# Fitting a helical minibinder to a UBC core domain

How do you cover a protein surface where greasy side chains sit right beside acidic ones? Burying hydrocarbon is generally favorable, but taking water away from a charge has a cost unless a polar partner replaces it. That is the problem posed by this site on a UBC core domain-containing protein from Euteleostomi, where strands, loops and a helix form a chemically mixed face.

The target sequence: MQCIQSSDYETLCVMSSSGTFKLTVEFTEEYPNKPPTVRFVSKMFHPNVYADGSICLDILQNRWSPTYDVSSILTSIQSLLDEPNPNSPANSQAAQLYQENKREYEKRVSAIVEQSWRDC

The starting minibinder, 89 residues long: SRRRLRRMMRQARELFERAMERGMSKKALKVVADLFNSMQRIEREFPGLSDKERAEILIRENEEAMRKEGASEEEVRLASEDMREVLSQ

Predicted complex (target, then binder):
Amino acid sequence: MQCIQSSDYETLCVMSSSGTFKLTVEFTEEYPNKPPTVRFVSKMFHPNVYADGSICLDILQNRWSPTYDVSSILTSIQSLLDEPNPNSPANSQAAQLYQENKREYEKRVSAIVEQSWRDC
Amino acid sequence: SRRRLRRMMRQARELFERAMERGMSKKALKVVADLFNSMQRIEREFPGLSDKERAEILIRENEEAMRKEGASEEEVRLASEDMREVLSQ
Repeated sequence: MQCIQSSDYETLCVMSSSGTFKLTVEFTEEYPNKPPTVRFVSKMFHPNVYADGSICLDILQNRWSPTYDVSSILTSIQSLLDEPNPNSPANSQAAQLYQENKREYEKRVSAIVEQSWRDC
Repeated sequence: SRRRLRRMMRQARELFERAMERGMSKKALKVVADLFNSMQRIEREFPGLSDKERAEILIRENEEAMRKEGASEEEVRLASEDMREVLSQ
């Protein structure tokens, strides 16, 4: 049995104060009643982004509203990138560094930021 | 509609990719990266205008935003040229 990729998706670049990152927005048949699937393609080092690129963000989960649009999602993601949410850790190493060793956190982010310009 | 949304997403991606290929400064790229949000805002603010009219508003606003961020006039001109080409498709 072959999985057919019939999903309706597009790729966008999102820029934060720290870098530019590529993500996919995949719409299912349940959109807008359920949120689209949003995933980073770019390599990330961020407290709220999982290793597979999925995002721990409430409006993509239990706080979704059918009245939100893609720009609302992008704006929330941009805010999350700049201000990590300590209550939604998806990357424990990044979360720990963010809270306990901000200098080292910023060094790790800077390395990823330099790479992000090449990915977009 | 979903079709229009996808078209705007593709246009925004293409414009950012062109700006990257041209080697634009981070100042210019910061503004160009925000174009999709501006596209959706203009759709909401000016629903009665044509696609061409909304594109002209977007181009003018982008030029002003790029200048405010300190982008060079060459960068502004090139971004506007790309916008006129891409947004007409």

The binder's first helix lies mainly against the target's strands and nearby loops, while its second reaches the target helix around V70 and S71. Each trial edits the running best and is compared with it. All structures and binding effects here are computed, not measured.

## Trial 1: L5F

L5F, in helix 1, is predicted to be very harmful. The leucine nestles against target F27 and V70, whereas the phenylalanine variant cannot be placed reliably on the target. A rigid ring may be too bulky for this space, and L5 stays.

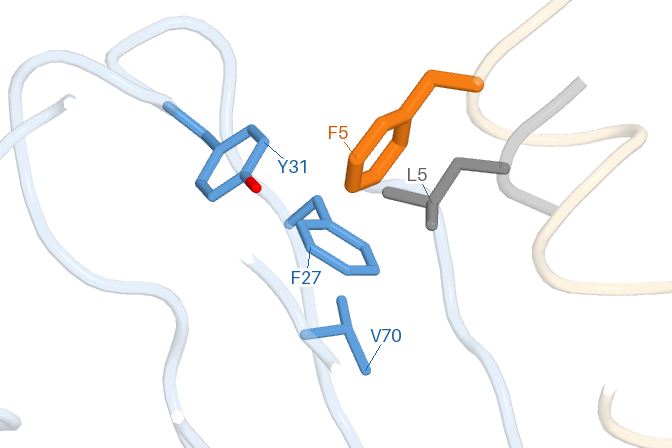
L5F beside target F27, Y31 and V70, with the old side chain in gray, the new one in orange and target residues in blue. In every panel, a dashed line is a polar contact in that particular model; some don't hold up in repeat predictions, and the text doesn't count them.

## Trial 2: Q40N

Q40N, in helix 2, leaves predicted binding about the same. Glutamine rests against target D69 and S71 and hydrogen-bonds to the serine's side chain and backbone. The shorter asparagine loses the packing but hydrogen-bonds to both residues, apparently an even trade. Q40 is retained.

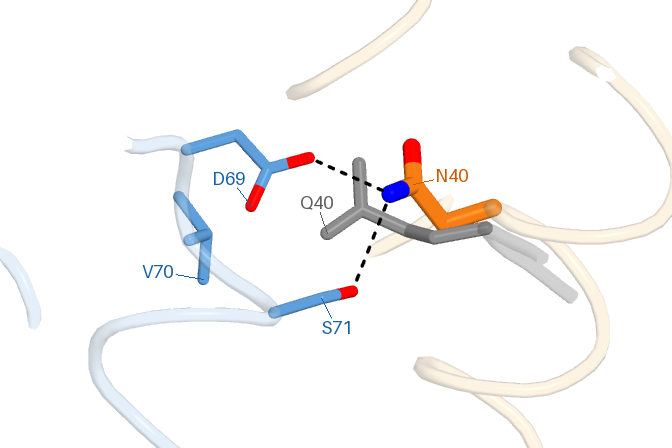
Q40N with target D69, V70 and S71.

## Trial 3: K26R

K26R gives a better predicted binder. Both side chains lie against target W117 from helix 2, so the contacts alone do not explain the gain. Arginine's flat, charged tip may suit an aromatic neighbor better. This variant becomes the running best.

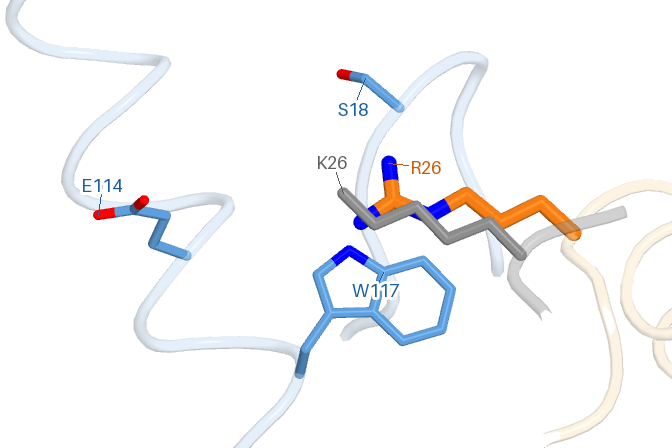
K26R near target S18, E114 and W117.

## Trial 4: R26Y

With R26Y, the design is far less likely to bind, by the model. Arginine leans on target W117, but tyrosine yields no dependable bound arrangement. Since lysine and arginine are both accommodated, the position may prefer a flexible, positive chain. R26 stays.

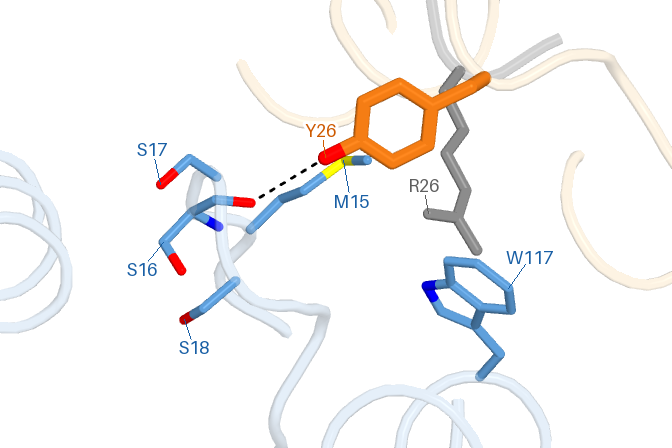
R26Y with target M15, S16, S17, S18 and W117.

## Trial 5: M9I

The M9I variant is predicted to bind worse. From helix 1, methionine spreads across target E10, L12, V25 and F27. Isoleucine misses V25, and binder R6 loses its salt bridge to target E10. A shorter, branched chain probably lacks the reach, so M9 remains.

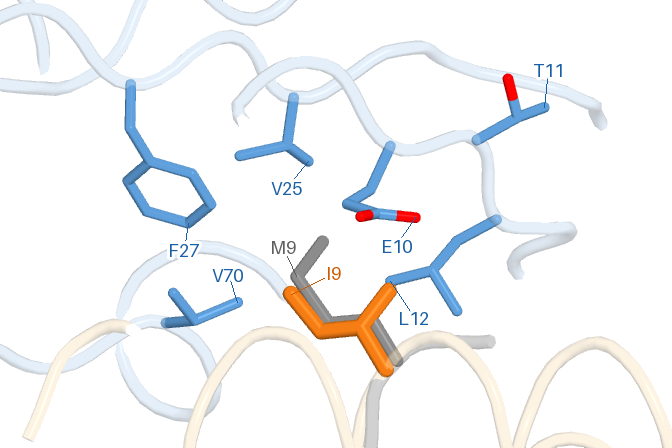
M9I among target E10, L12, V25 and F27.

## Trial 6: N37I

N37I, in helix 2, is predicted to be helpful and is carried forward. Asparagine touches only target S71, while isoleucine also meets L74, plausibly giving that leucine a suitably greasy partner. Elsewhere, binder F36 gains contact with target L12, and hydrogen bonds form from binder D34 to target Q78 and from binder K30 to the target's S17 backbone.

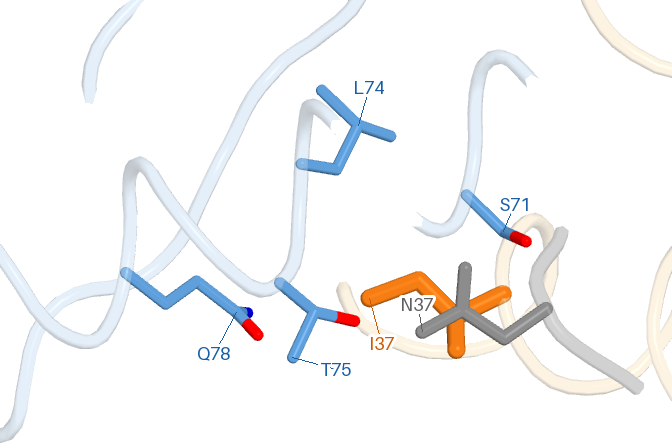
N37I facing target S71, L74, T75 and Q78.

## Trial 7: R2L

R2L makes binding more likely, by the model. At the start of helix 1, arginine hydrogen-bonds to the backbone of target T28 and Y31. Leucine instead settles against F27 and Y31, suggesting that covering these aromatic residues is worth more than those polar links. L2 joins the running best.

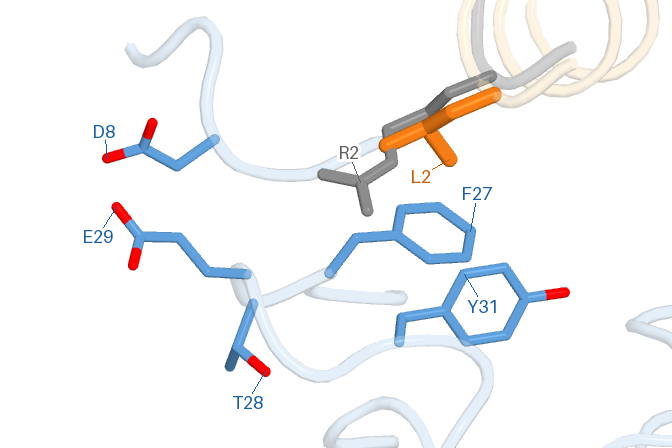
R2L near target F27, T28 and Y31.

## Trial 8: K30Y

K30Y, in helix 2, is predicted to be harmless but brings no gain. Lysine only grazes target M15. Tyrosine lies against M15, S17, S18 and W117 and hydrogen-bonds to the backbone from S17 to G19. The cost of stripping water from these polar groups may cancel the benefit, and the edit is not kept.

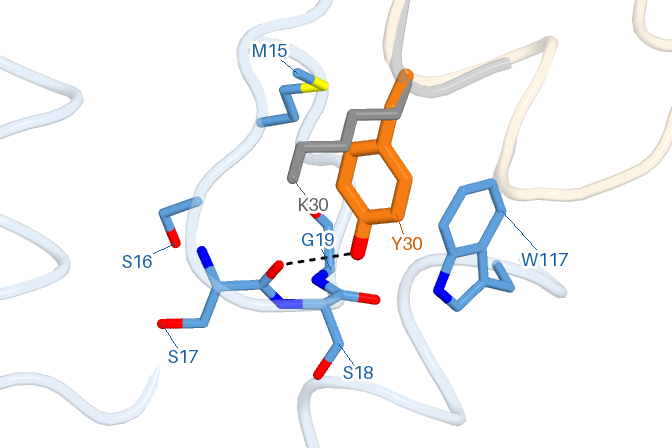
K30Y with target M15, S17, S18, G19 and W117.

## Trial 9: K30I

The K30I variant is predicted to bind about as well as the running best. Isoleucine replaces lysine's glancing touch on target M15 with packing against M15 and W117. With such different side chains faring alike, this position seems to contribute little. K30 stays.

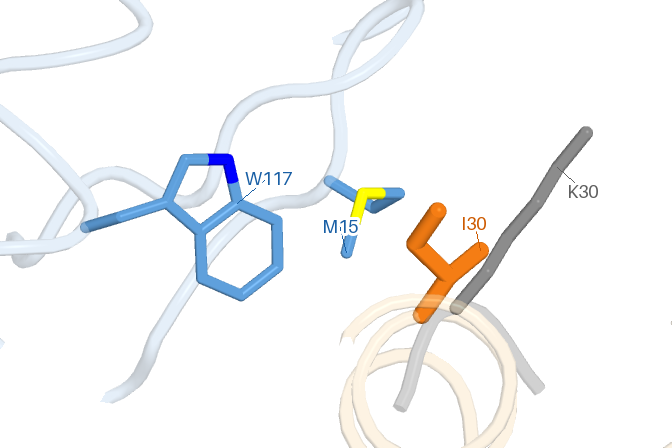
K30I beside target M15 and W117.

## Trial 10: R6E and Q40S

Together, R6E and Q40S are predicted to be neutral. Binder R6 touches target D8, salt-bridges to E10 and hydrogen-bonds to the S7 backbone, while glutamate merely brushes Q5 and T11. Serine gives up glutamine's hydrogen bonds to target V70 and S71, and binder R10 stops packing against E10. The contacts do not explain why these losses are tolerated, and neither edit is carried forward.

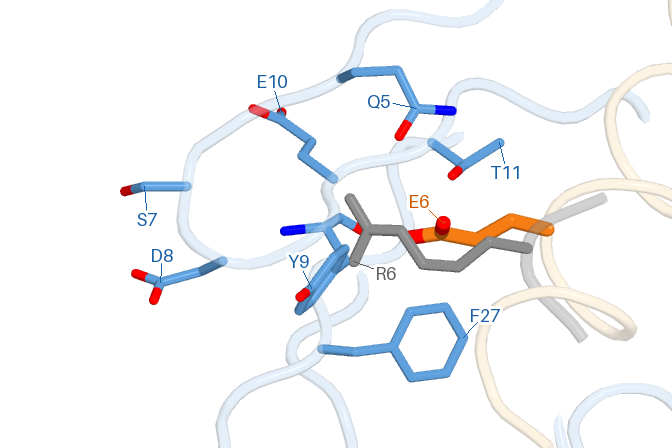
R6E with target Q5, S7, D8, E10 and T11.

## Trial 11: F36Y

F36Y produces a poorer predicted binder. Phenylalanine, in helix 2, sits against target V70 and L74. Tyrosine adds L12 and S71, but binder Q40 loses its packing against target D69 and its hydrogen bonds to the V70 and S71 backbone. The added hydroxyl may fit this greasy patch badly and disturb its neighbor. F36 stays.

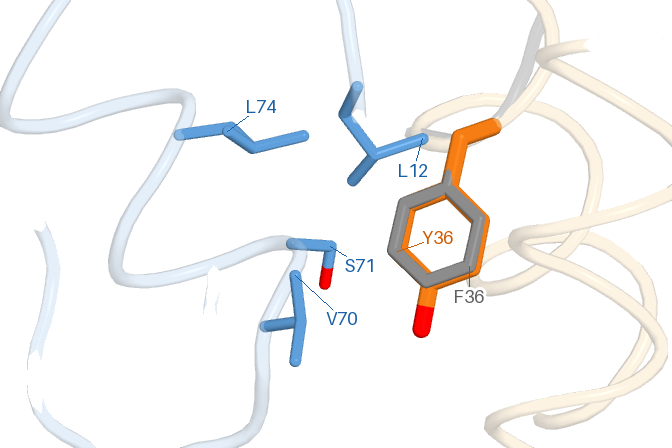
F36Y among target L12, V70, S71 and L74.

## Trial 12: Q40E

The Q40E design is predicted to bind better and becomes the running best. Glutamate keeps the hydrogen bonds to target S71, loses the one to the V70 backbone and puts a negative charge near D69, which looks unfavorable. One possible explanation is that a carboxylate accepts stronger hydrogen bonds at the start of the target helix, where backbone NH groups are exposed.

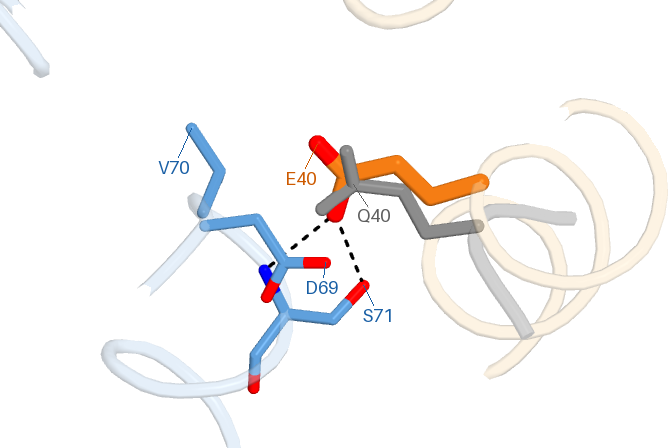
Q40E beside target D69, V70 and S71.

## Trial 13: M9K

M9K is predicted to be severely harmful. Methionine's contacts with target E10, L12, V25 and F27 give way to a complex too uncertain to interpret. Although E10 is acidic, the other neighbors are hydrophobic, so lysine would probably have to bury its charge. M9 is kept.

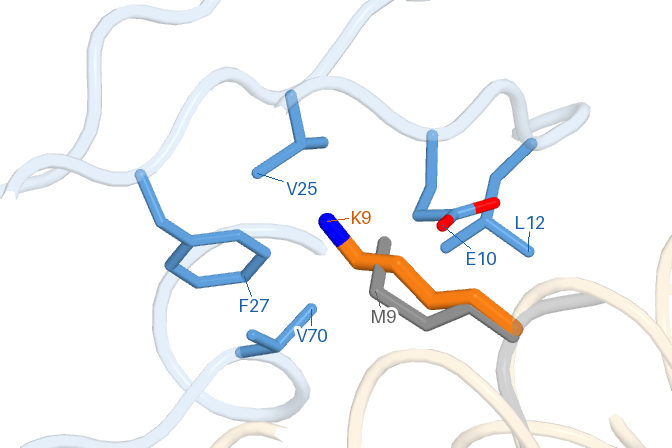
M9K, overlaid on the earlier design's bound position, with target E10, L12, V25, F27 and V70.

## Trial 14: R44K

R44K, in helix 2, makes little difference to predicted binding. Lysine preserves arginine's salt bridge with target D69 and also rests against that residue. Either positive group seems adequate here, and R44 remains.

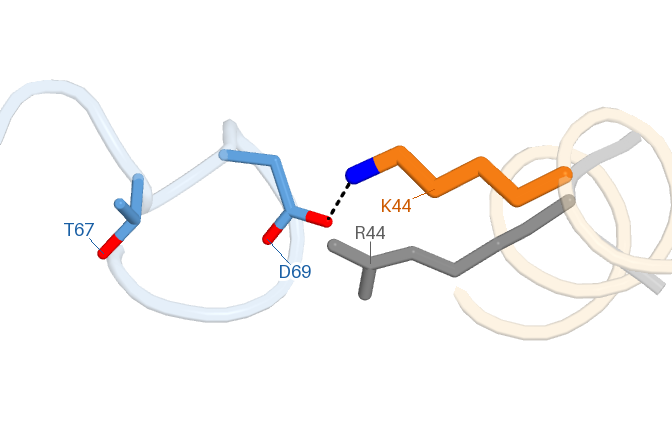
R44K near target T67 and D69.

## Trial 15: L2A

L2A makes the design less likely to bind, by the model. Leucine reaches target F27, but alanine holds no lasting contact, presumably because it is too short. Contacts shift along helix 1 too: binder M9, for example, trades target E10 and L12 for T11 and C13. The running best keeps L2.

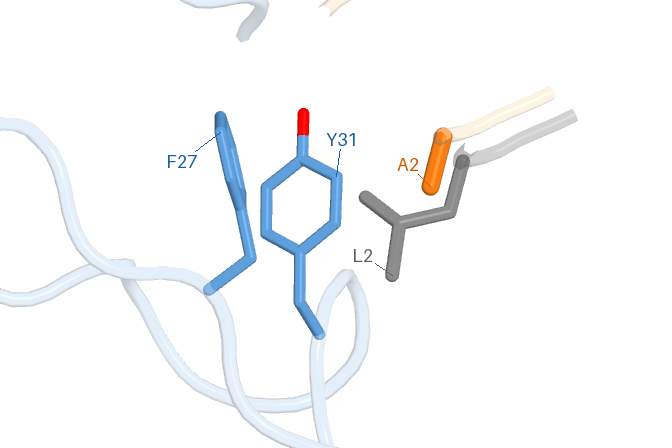
L2A with target F27 and Y31.

## Trial 16: L5F and M20V

Combining L5F with M20V gives a far poorer predicted binder. Binder L5 touches target F27, Y31 and V70, while phenylalanine finds no stable partner. Further along helix 1, valine meets target C120 just as methionine does. L5F is the likelier cause, given its effect alone in trial 1. Both edits are dropped.

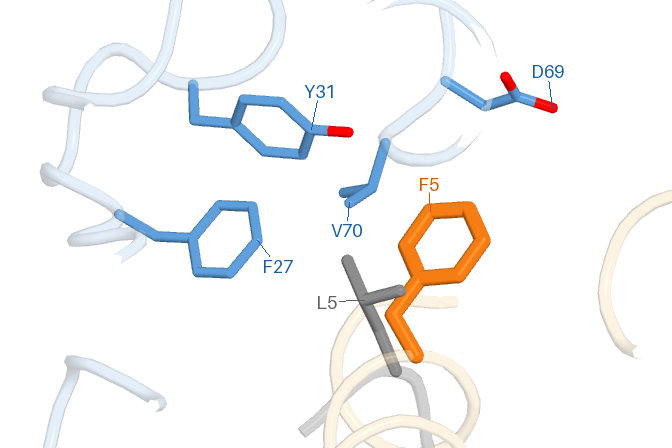
L5F with target F27, Y31, D69 and V70.

## Trial 17: R6N

R6N is predicted to be harmful. Arginine lies along target D8 and E10 and salt-bridges to D8, whereas asparagine touches only E10. Binder F16 and F36 also lose contact with target T20 and L12, respectively. Lost charge is at most a partial explanation, since glutamate here is tolerated alongside Q40S. R6 stays.

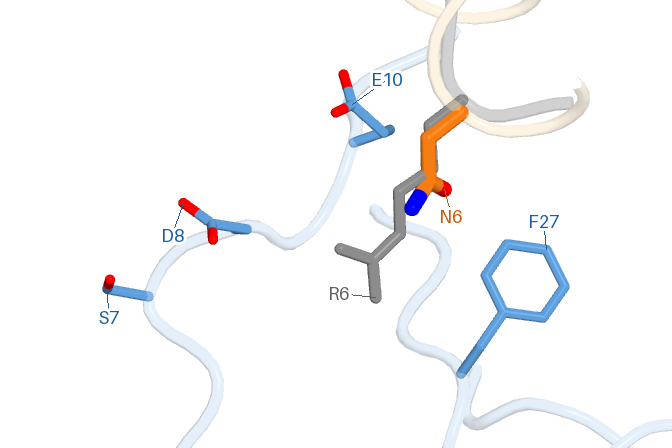
R6N near target S7, D8, E10 and F27.

## Trial 18: L2M and R13T

With L2M and R13T, the design is predicted to bind better. Methionine keeps leucine's contact with target F27 and adds Y31. In helix 1, R13 simply rests on target T11, while threonine hydrogen-bonds to that strand residue's side chain and backbone.

Salt bridges also form from binder R6 to target E10 and from binder E17 to target K22, though binder R26 loses one to target E114. Wider aromatic coverage and a closer polar fit could both contribute, so neither edit gets sole credit. Both are carried forward.

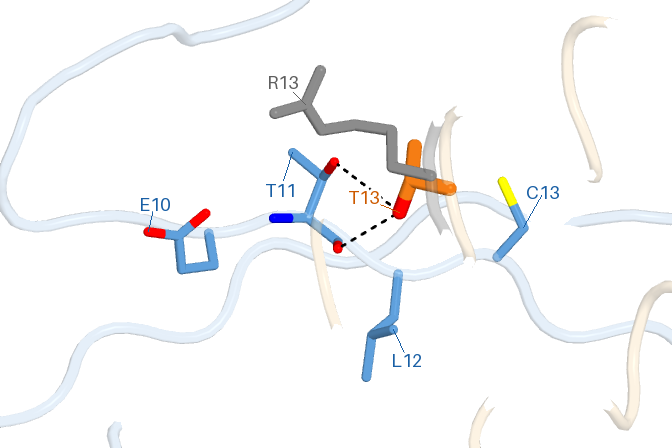
R13T along target E10, T11, L12 and C13.

## Trial 19: I37W

I37W yields a poorer predicted binder. Tryptophan retains isoleucine's contacts with target S71 and L74 and adds hydrogen bonds to T75 and the S71 backbone. However, binder T13 loses its hydrogen bond to the target's T11 side chain, and binder R26 and L29 switch from target M15 to W117. The large ring may nudge the whole binder out of place. I37 stays.

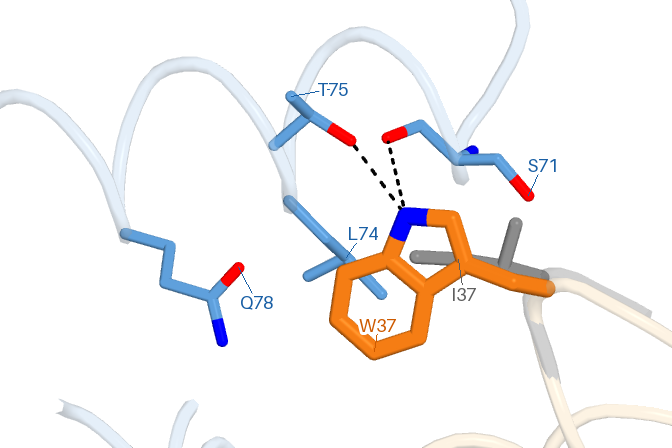
I37W facing target S71, L74, T75 and Q78.

## The overall best design

The best design comes from trial 18. It differs from the start by R2M, R13T, K26R, N37I and Q40E, and is a far better predicted binder, with a confidently modelled interface.

Its sequence: SMRRLRRMMRQATELFERAMERGMSRKALKVVADLFISMERIEREFPGLSDKERAEILIRENEEAMRKEGASEEEVRLASEDMREVLSQ

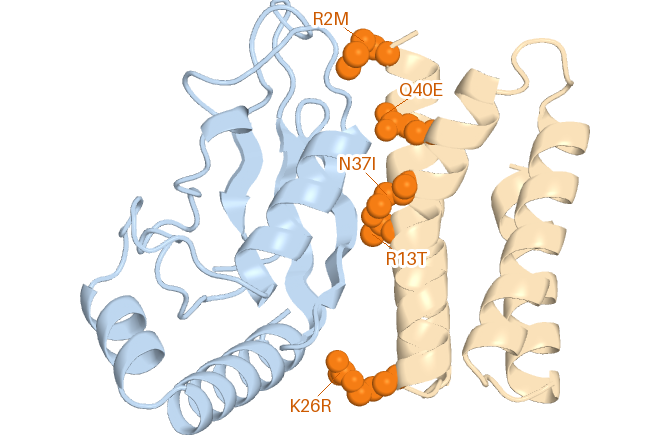
The whole final complex, with the target in pale blue, the binder in pale orange and side chains that differ from the start as orange spheres.

## What this target wants from a binder

The predictions favor a hydrophobic center with carefully sized side chains. On helix 1, that means leucine or methionine at position 2 against target F27, leucine at 5 against F27 and V70, and methionine at 9 reaching L12 and V25. On helix 2, phenylalanine at 36 and isoleucine at 37 cover the target helix around L74.

Around that center, the models favor glutamate at binder position 40 to hydrogen-bond with target S71, arginine at 26, and arginine over asparagine at 6. Threonine at 13 pairs with target T11, although it is tested only with L2M. Position 44 accepts arginine or lysine opposite target D69, and position 30 is permissive.

The edits to avoid, by these predictions, put an aromatic ring at binder position 5 or 26, lysine or isoleucine at 9, alanine at 2, tyrosine at 36 or tryptophan at 37. Those last two add local contacts while disturbing others, so judge each side chain by how the whole interface fits around it.